Interviewer: The target is a winged helix-turn-helix transcriptional regulator from Actinomycetota, possibly just one domain of it, and the binder is a 76-residue minibinder.

Target sequence: MTAPTDEEYRRLLAFRTELRRFIRWSETAAADAGLTPALHQLLLAIRGHDDATGPATIGSVAEALLVRHHTAVELAQRAEQEGLIVRRRDEDDQRRVLLALTRRGAARLDRLSEMHLEQIGGLAERLTAVTARR

Starting binder: DFDFLERLERKLGPENFAIIIIDFYEFYQKYKDYEDDDDFYDLYRRLKRQFRRRFGLDDDDDFDFDDLLDFFRFIL

Predicted structure:
Amino acid sequence: MTAPTDEEYRRLLAFRTELRRFIRWSETAAADAGLTPALHQLLLAIRGHDDATGPATIGSVAEALLVRHHTAVELAQRAEQEGLIVRRRDEDDQRRVLLALTRRGAARLDRLSEMHLEQIGGLAERLTAVTARR
Amino acid sequence: DFDFLERLERKLGPENFAIIIIDFYEFYQKYKDYEDDDDFYDLYRRLKRQFRRRFGLDDDDDFDFDDLLDFFRFIL
Repeated sequence: MTAPTDEEYRRLLAFRTELRRFIRWSETAAADAGLTPALHQLLLAIRGHDDATGPATIGSVAEALLVRHHTAVELAQRAEQEGLIVRRRDEDDQRRVLLALTRRGAARLDRLSEMHLEQIGGLAERLTAVTARR
Repeated sequence: DFDFLERLERKLGPENFAIIIIDFYEFYQKYKDYEDDDDFYDLYRRLKRQFRRRFGLDDDDDFDFDDLLDFFRFIL
């Protein structure tokens, strides 16, 4: 592979910069809504869970977030303490902890989700422009 | 290789492309320091399964997840 040209370096930097800007914006937006990025992702994992498979669980959240089960338990404990979710143990399988958003959690997530949908469209346009062949 | 990224964008459409790129970026940023660890590759396999389920994205003649991983290794 030959060394990148000056223009290719500019495109690489632009691509990386757009990603970093979006992530920084997303973290700031979550903080403005009173959520850490981790809590935001937890609420989204619960809300986006396919309810055809039953309620969200610690297991399904751990899988969605690519974290260990214990990490998902800690996040759920924080979210419950903040009044954002409720947890209950499944009476048919005591190893399962079921998760649902409270009204407060759902309202905060809905606000952030509206903002994120708009910003994803903008990011998509900017990344497409950077990747387009010249 | 931007040709690879452009083909991926055409395959997925611009919004799904952006989502996948952000999710992959966040994954790699979180775990890049552990890339020599077997646990990294377990998480990477889990990420690939998620992309298959959510977007129908899997390795084929025109796309290989390892090319995307190499791209992020290069820029990060």

What is the site like?

Designer: It is largely hydrophobic. Binder helices 1, 2 and 4 cover a helical surface that includes target Leu12, Phe15, Leu19, Ile23 and the stretch from Ile120 to Thr131. Helices 2 and 3 meet a target loop at Leu66, flanked by the charged Glu63 and Arg68. All structures and outcomes here are computed, not measured. Each candidate is made from, and compared with, the best design so far, called the template.

Interviewer: What comes of Glu26Ala in helix 2 and Leu43Ile in helix 3?

Designer: Predicted affinity is about the same, so the template stays. Alanine gives up the contact with target Ile23, while isoleucine rests against target Leu66 as leucine does.

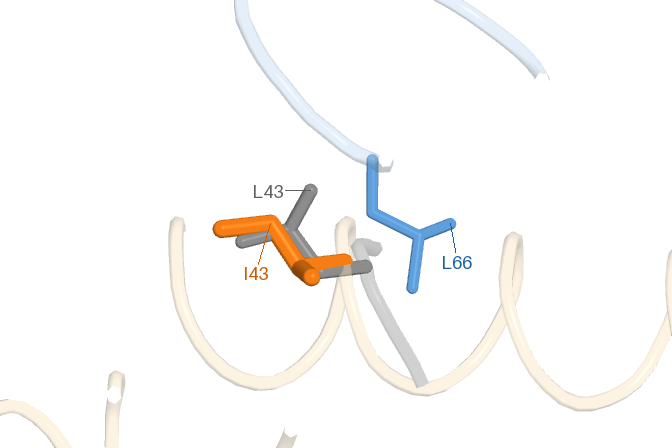
Leu43Ile beside target Leu66, with the old side chain gray, the new one orange and target residues blue. Dashes in these pictures mark polar contacts in a single prediction; the discussion ignores those that don't recur across predictions.

Interviewer: And Glu6Asp in helix 1, with Ile19Val and Glu26Leu in helix 2?

Designer: The modelled interaction hardly changes, and none is kept. Position 6 still only grazes the target, valine preserves the packing against target Ile120, and leucine takes glutamate's place against target Ile23.

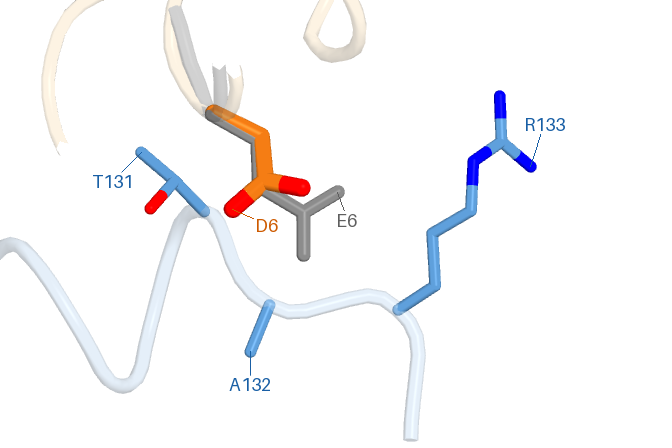
Glu6Asp near target Thr131, Ala132 and Arg133.

Interviewer: What about Glu15Arg, Asp39Glu and Phe74Leu, in helices 2, 3 and 4?

Designer: This candidate is predicted to boost binding and becomes the template. Where binder Glu15 merely brushes the surface, the longer arginine donates a hydrogen bond to the backbone of target Leu117. Glu39 keeps the salt bridge to target Arg68, and Leu74 stays against target Leu12. The new bond is a plausible cause, though no substitution is isolated.

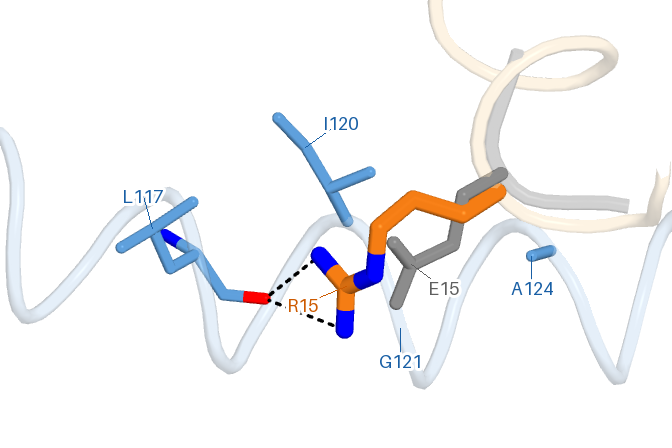
Glu15Arg with target Leu117, Ile120, Gly121 and Ala124.

Interviewer: How do Glu6Asn, Phe27Pro and Arg49Tyr fare?

Designer: Predicted affinity is lower, so they are dropped. In helix 3, tyrosine forfeits arginine's salt bridge to target Glu63. Proline still touches target Leu66 but may strain helix 2. Asn6 hydrogen-bonds to target Thr131 in place of the Arg133 backbone.

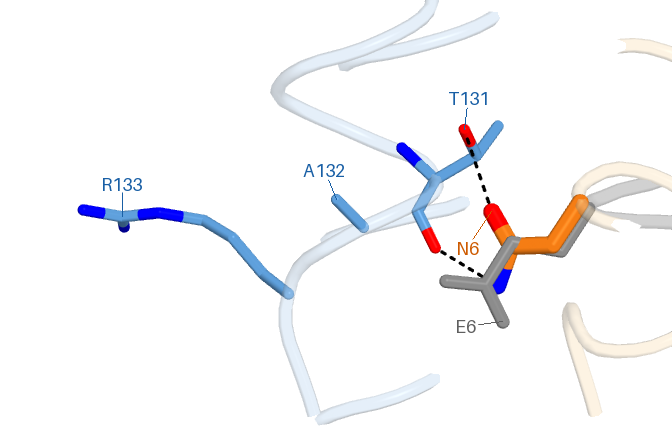
Glu6Asn near target Thr131, Ala132 and Arg133.

Interviewer: Take Phe17Gly and Ala18Ser in helix 2, with Leu43Phe.

Designer: The combination is computed to be unfavorable. Glycine removes the ring lying against target Phe15, and serine puts a polar group against target Ala124. Either could spoil hydrophobic packing, even though binder Phe43 now reaches target Val67 as well as Leu66.

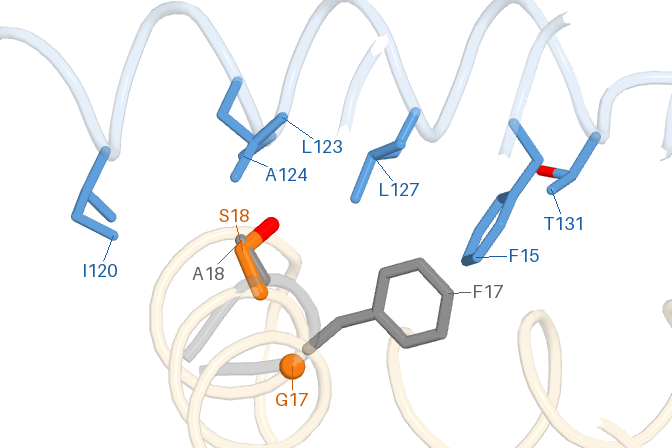
Ala18Ser and Phe17Gly among target residues including Phe15, Ala124 and Leu127.

Interviewer: What happens with Ile21Lys in helix 2 and Glu39Val?

Designer: They are predicted to weaken binding greatly. The model finds no reliable placement for this candidate, so its contacts are unknown. In the template, Ile21 nestles among target Phe15, Leu19 and Leu127, where a charge would probably be costly. Valine also cannot form the salt bridge to target Arg68.

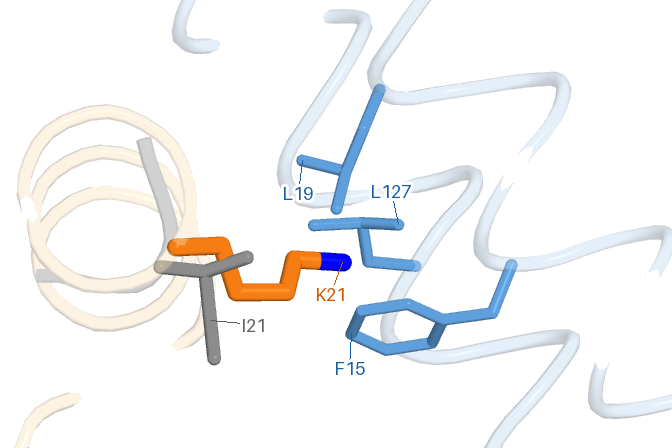
Ile21Lys laid onto the template's pose, with target Phe15, Leu19 and Leu127.

Interviewer: And Ile22Phe in helix 2, with Arg49Ser and Gln50Leu in helix 3?

Designer: The modelled interaction gets much weaker. The new ring keeps contact with the target's Phe22 but trades its Leu123 for Ile23. Serine loses the salt bridge to target Glu63, and leucine replaces hydrogen bonds to the target's Glu63 and Ala64 backbone with packing. Binder Phe27 and Leu43 also leave target Leu66, so the cause may be shared.

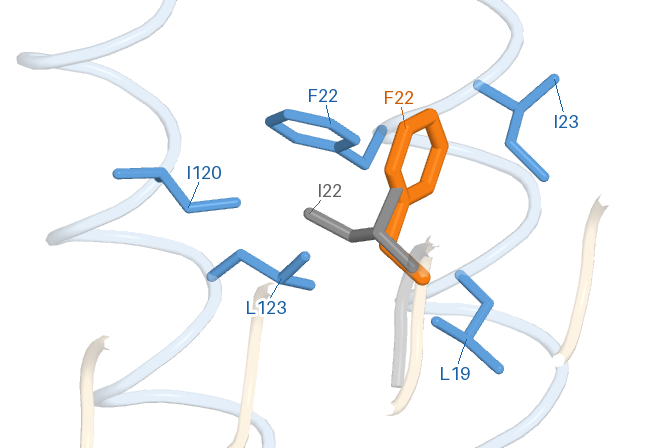
Ile22Phe with target Leu19, Phe22, Ile23, Ile120 and Leu123.

Interviewer: What do Glu9Leu in helix 1 and Leu43Tyr do?

Designer: Predicted affinity is higher, and this becomes the template. Leu9 packs against target Thr128 and Thr131, where glutamate makes little contact. Tyr43 keeps target Leu66, adds Val67 and hydrogen-bonds to the Arg68 backbone. A ring with a hydroxyl seems suited to a loop offering both nonpolar side chains and accessible backbone, but either substitution could supply the gain.

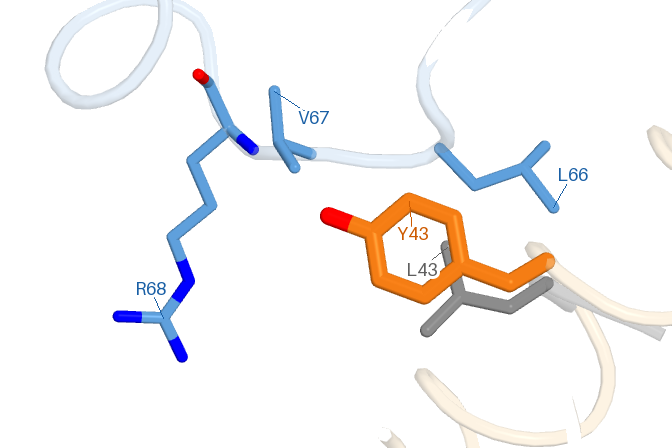
Leu43Tyr beside target Leu66, Val67 and Arg68.

Interviewer: How about Ala18Ile and Leu74Trp?

Designer: They are predicted to diminish binding sharply. Ile18 adds target Ile120 and Leu127 to alanine's contacts with Leu123 and Ala124, and Trp74 reaches target Pro4 besides Leu12. Yet binder Leu9, Phe17 and Ile19 each lose packing, which suggests that the extra bulk pushes the surfaces apart.

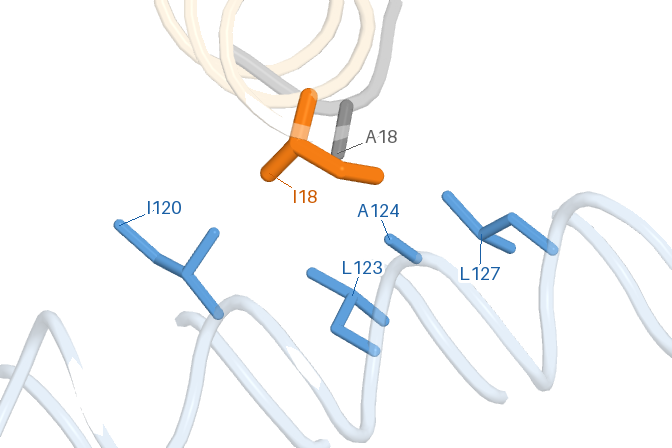
Ala18Ile with target Ile120, Leu123, Ala124 and Leu127.

Interviewer: And Asp1Pro at the binder's N-terminus, with Gln50Leu?

Designer: The pair is computed to be about neutral and is not kept. Proline only skims target Leu12. Leu50 exchanges glutamine's hydrogen bonds for packing against target Ala64 and Leu66, apparently an even trade.

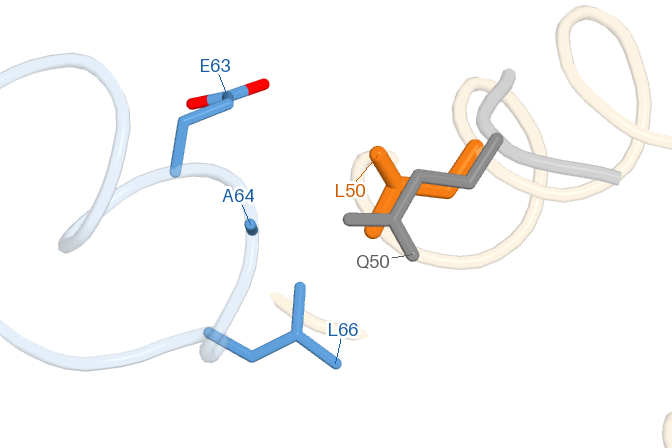
Gln50Leu beside target Glu63, Ala64 and Leu66.

Interviewer: What about Glu26Gln, with Leu76Asp at the C-terminus?

Designer: The modelled interaction gets stronger, and both enter the template. Their own contacts do not explain why: position 26 still lies against target Ile23, and position 76 scarcely meets target Arg16. Elsewhere, binder Glu6 gains a salt bridge to target Arg134, while binder Phe2 and Phe17 pick up target Phe15 and Leu127, respectively.

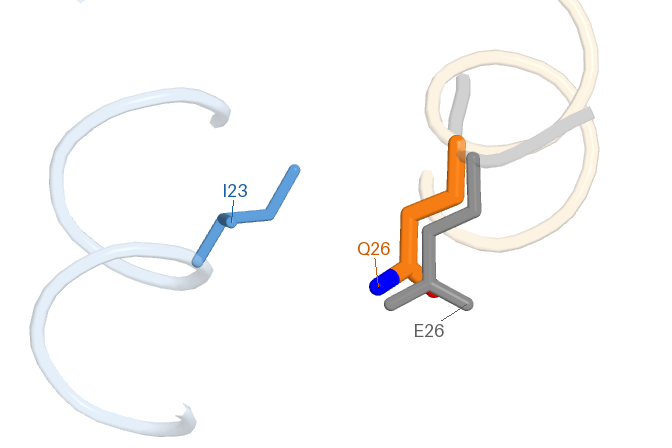
Glu26Gln beside target Ile23.

Interviewer: Take Ile21Pro and Tyr31Phe in helix 2, with Glu39Asp.

Designer: Predicted affinity is far lower. Proline loses isoleucine's contact with target Leu127 and, lacking a backbone NH, may distort the helix. Phe31 has no hydroxyl and loses the hydrogen bond to the backbone of target Leu66. Asp39 retains the salt bridge to target Arg68, making it a less likely cause.

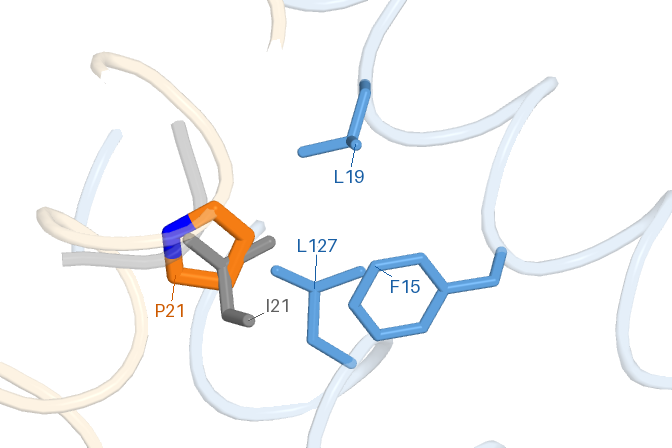
Ile21Pro with target Phe15, Leu19 and Leu127.

Interviewer: What comes of Ile19Leu and Leu74Thr?

Designer: Predicted binding holds roughly level, and the template stands. The new leucine still meets target Ile120, while threonine lets go of target Leu12. The binder's Glu6 salt bridge and Arg15 hydrogen bond also disappear, so neither looks essential.

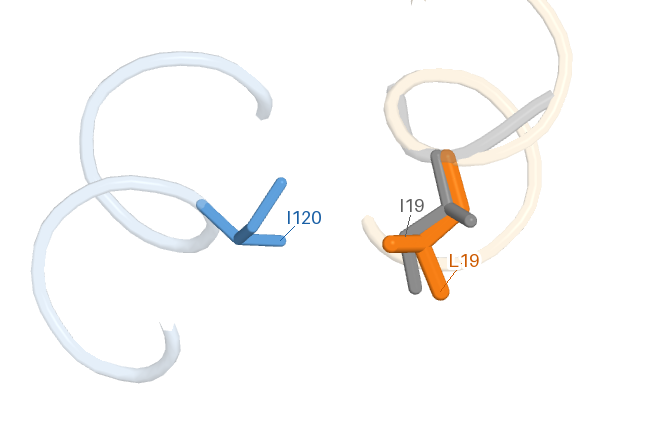
Ile19Leu beside target Ile120.

Interviewer: And Tyr43Asn, with Ile75Leu in helix 4?

Designer: The modelled interaction is about as strong, so neither is adopted. Asparagine keeps target Leu66 but loses Val67 and the Arg68 backbone bond. Leu75 adds target Phe15, and binder Arg46 gains hydrogen bonds to the backbone of target Ala62 and Val67, which may compensate.

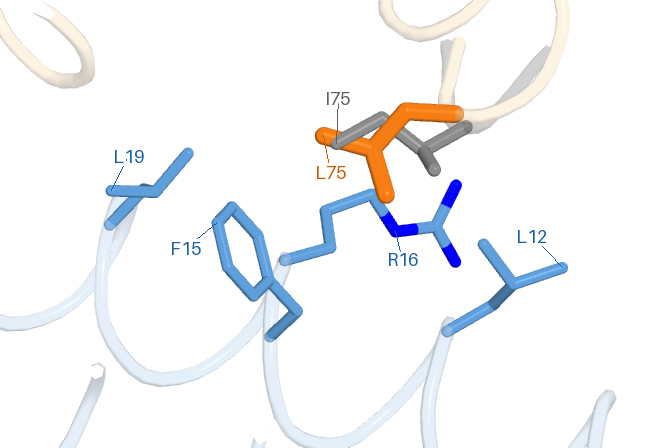
Ile75Leu with target Leu12, Phe15, Arg16 and Leu19.

Interviewer: How do Glu6Gln, Ala18Lys and Glu39Leu fare?

Designer: They are computed to be strongly unfavorable. Gln6 and Leu39 lose the salt bridges to target Arg134 and Arg68. Lys18 contacts target Ile120 instead of Leu123, and neighboring binder Arg15 and Phe17 lose contacts, as might happen if a long, charged side chain crowds a tight spot.

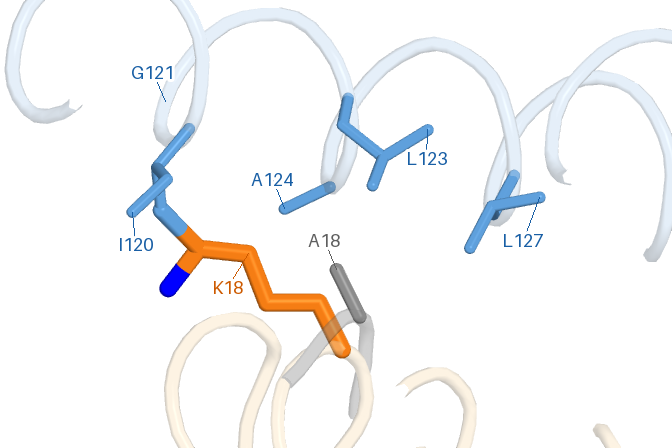
Ala18Lys with target Ile120, Gly121, Leu123, Ala124 and Leu127.

Interviewer: What about Glu6Arg and Ile22Leu?

Designer: Predicted affinity barely moves, and the template remains. Arg6 sits near the like charges of target Arg11 and Arg134, perhaps offset by hydrogen bonds to the target's Thr131 and Arg133 backbone. Binder Leu22 loses target Leu19 but holds the target's Phe22, Ile23 and Leu123.

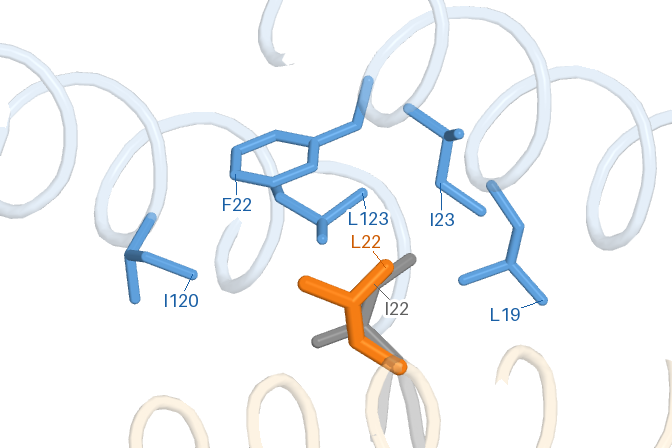
Ile22Leu with target Leu19, Phe22, Ile23, Ile120 and Leu123.

Interviewer: What happens with Ala18Asn and Tyr43Lys?

Designer: This candidate is predicted to weaken binding severely. Its placement is too uncertain to read contacts from. Judging by the template, asparagine may be too large and polar for the space by target Leu123 and Ala124, while lysine removes the ring lying on target Leu66 and Val67.

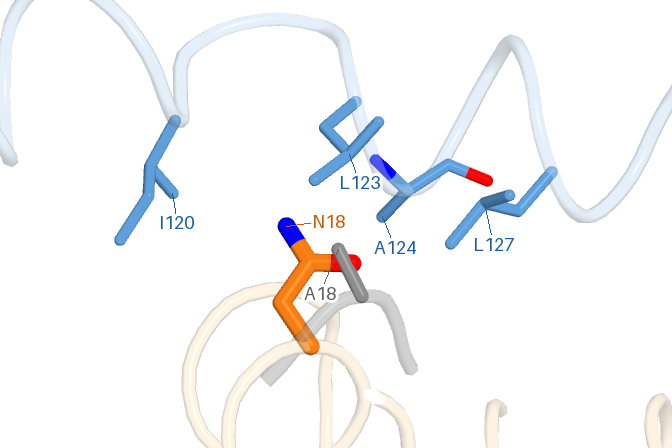
Ala18Asn with target Ile120, Leu123, Ala124 and Leu127.

Interviewer: And Glu6Leu, with Arg73Lys in helix 4?

Designer: Computed binding is essentially unchanged, and neither is kept. Leu6 swaps the salt bridge to target Arg134 for packing against target Thr131 and Ala132. Position 73 makes no lasting contact with either side chain.

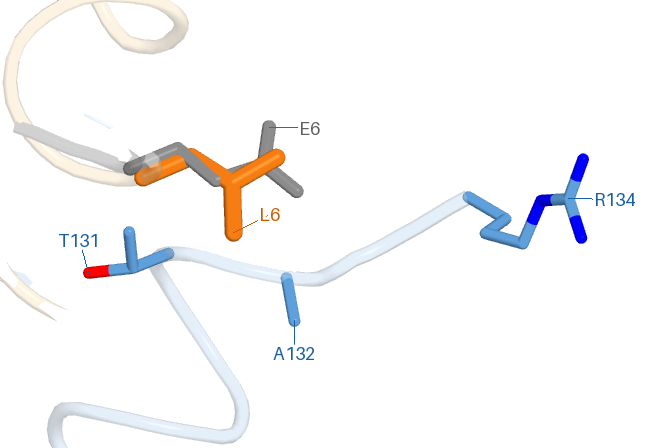
Glu6Leu near target Thr131, Ala132 and Arg134.

Interviewer: Which design is best overall?

Designer: The template carrying Glu9Leu, Glu15Arg, Glu26Gln, Asp39Glu, Leu43Tyr, Phe74Leu and Leu76Asp. Its predicted affinity is far higher than the starting binder's, and its interface is modelled with confidence.

Final binder: DFDFLERLLRKLGPRNFAIIIIDFYQFYQKYKDYEDDDEFYDYYRRLKRQFRRRFGLDDDDDFDFDDLLDFFRLID

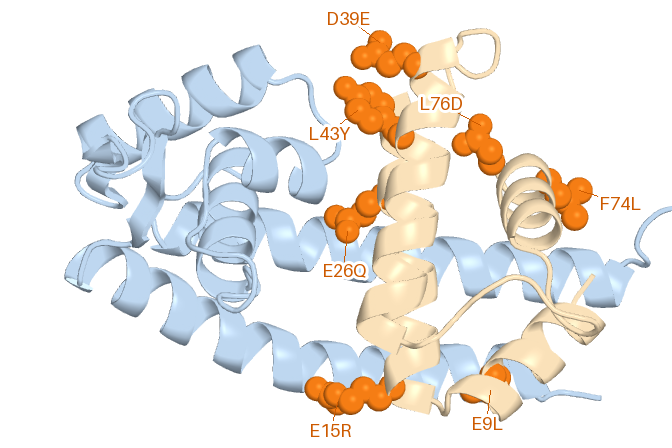
The final complex, with the target pale blue, the binder pale orange and side chains that differ from the start as orange spheres.

Interviewer: So what does this target want from a binder?

Designer: Because the substitutions come in groups, preferences at single positions are inferences. The predictions favor a closely fitting hydrophobic face on helix 2: Phe17 and Ile21 against target Phe15 and Leu127, a small alanine at 18 against target Leu123 and Ala124, and isoleucine or leucine at 22. Binder Phe2, Leu9, Phe71 and Ile75 extend that nonpolar surface.

Around the target's Leu66 loop, they favor packing combined with hydrogen bonds to the backbone, as binder Tyr31 and Tyr43 provide, although asparagine at 43 is tolerated alongside Ile75Leu. They also favor complementary charges, with an acidic residue at 39 facing target Arg68 and arginine at 49 facing target Glu63. Binder positions 6 and 26 accept varied chemistry, and 19 accepts valine or leucine.

The predictions argue against proline or glycine at the interface in helix 2, larger or polar residues at 18, a charge at 21, an aromatic ring at 22, and giving up the salt bridges at 39 and 49. Extra contacts from a bigger side chain seem to count for little when its neighbors lose their fit.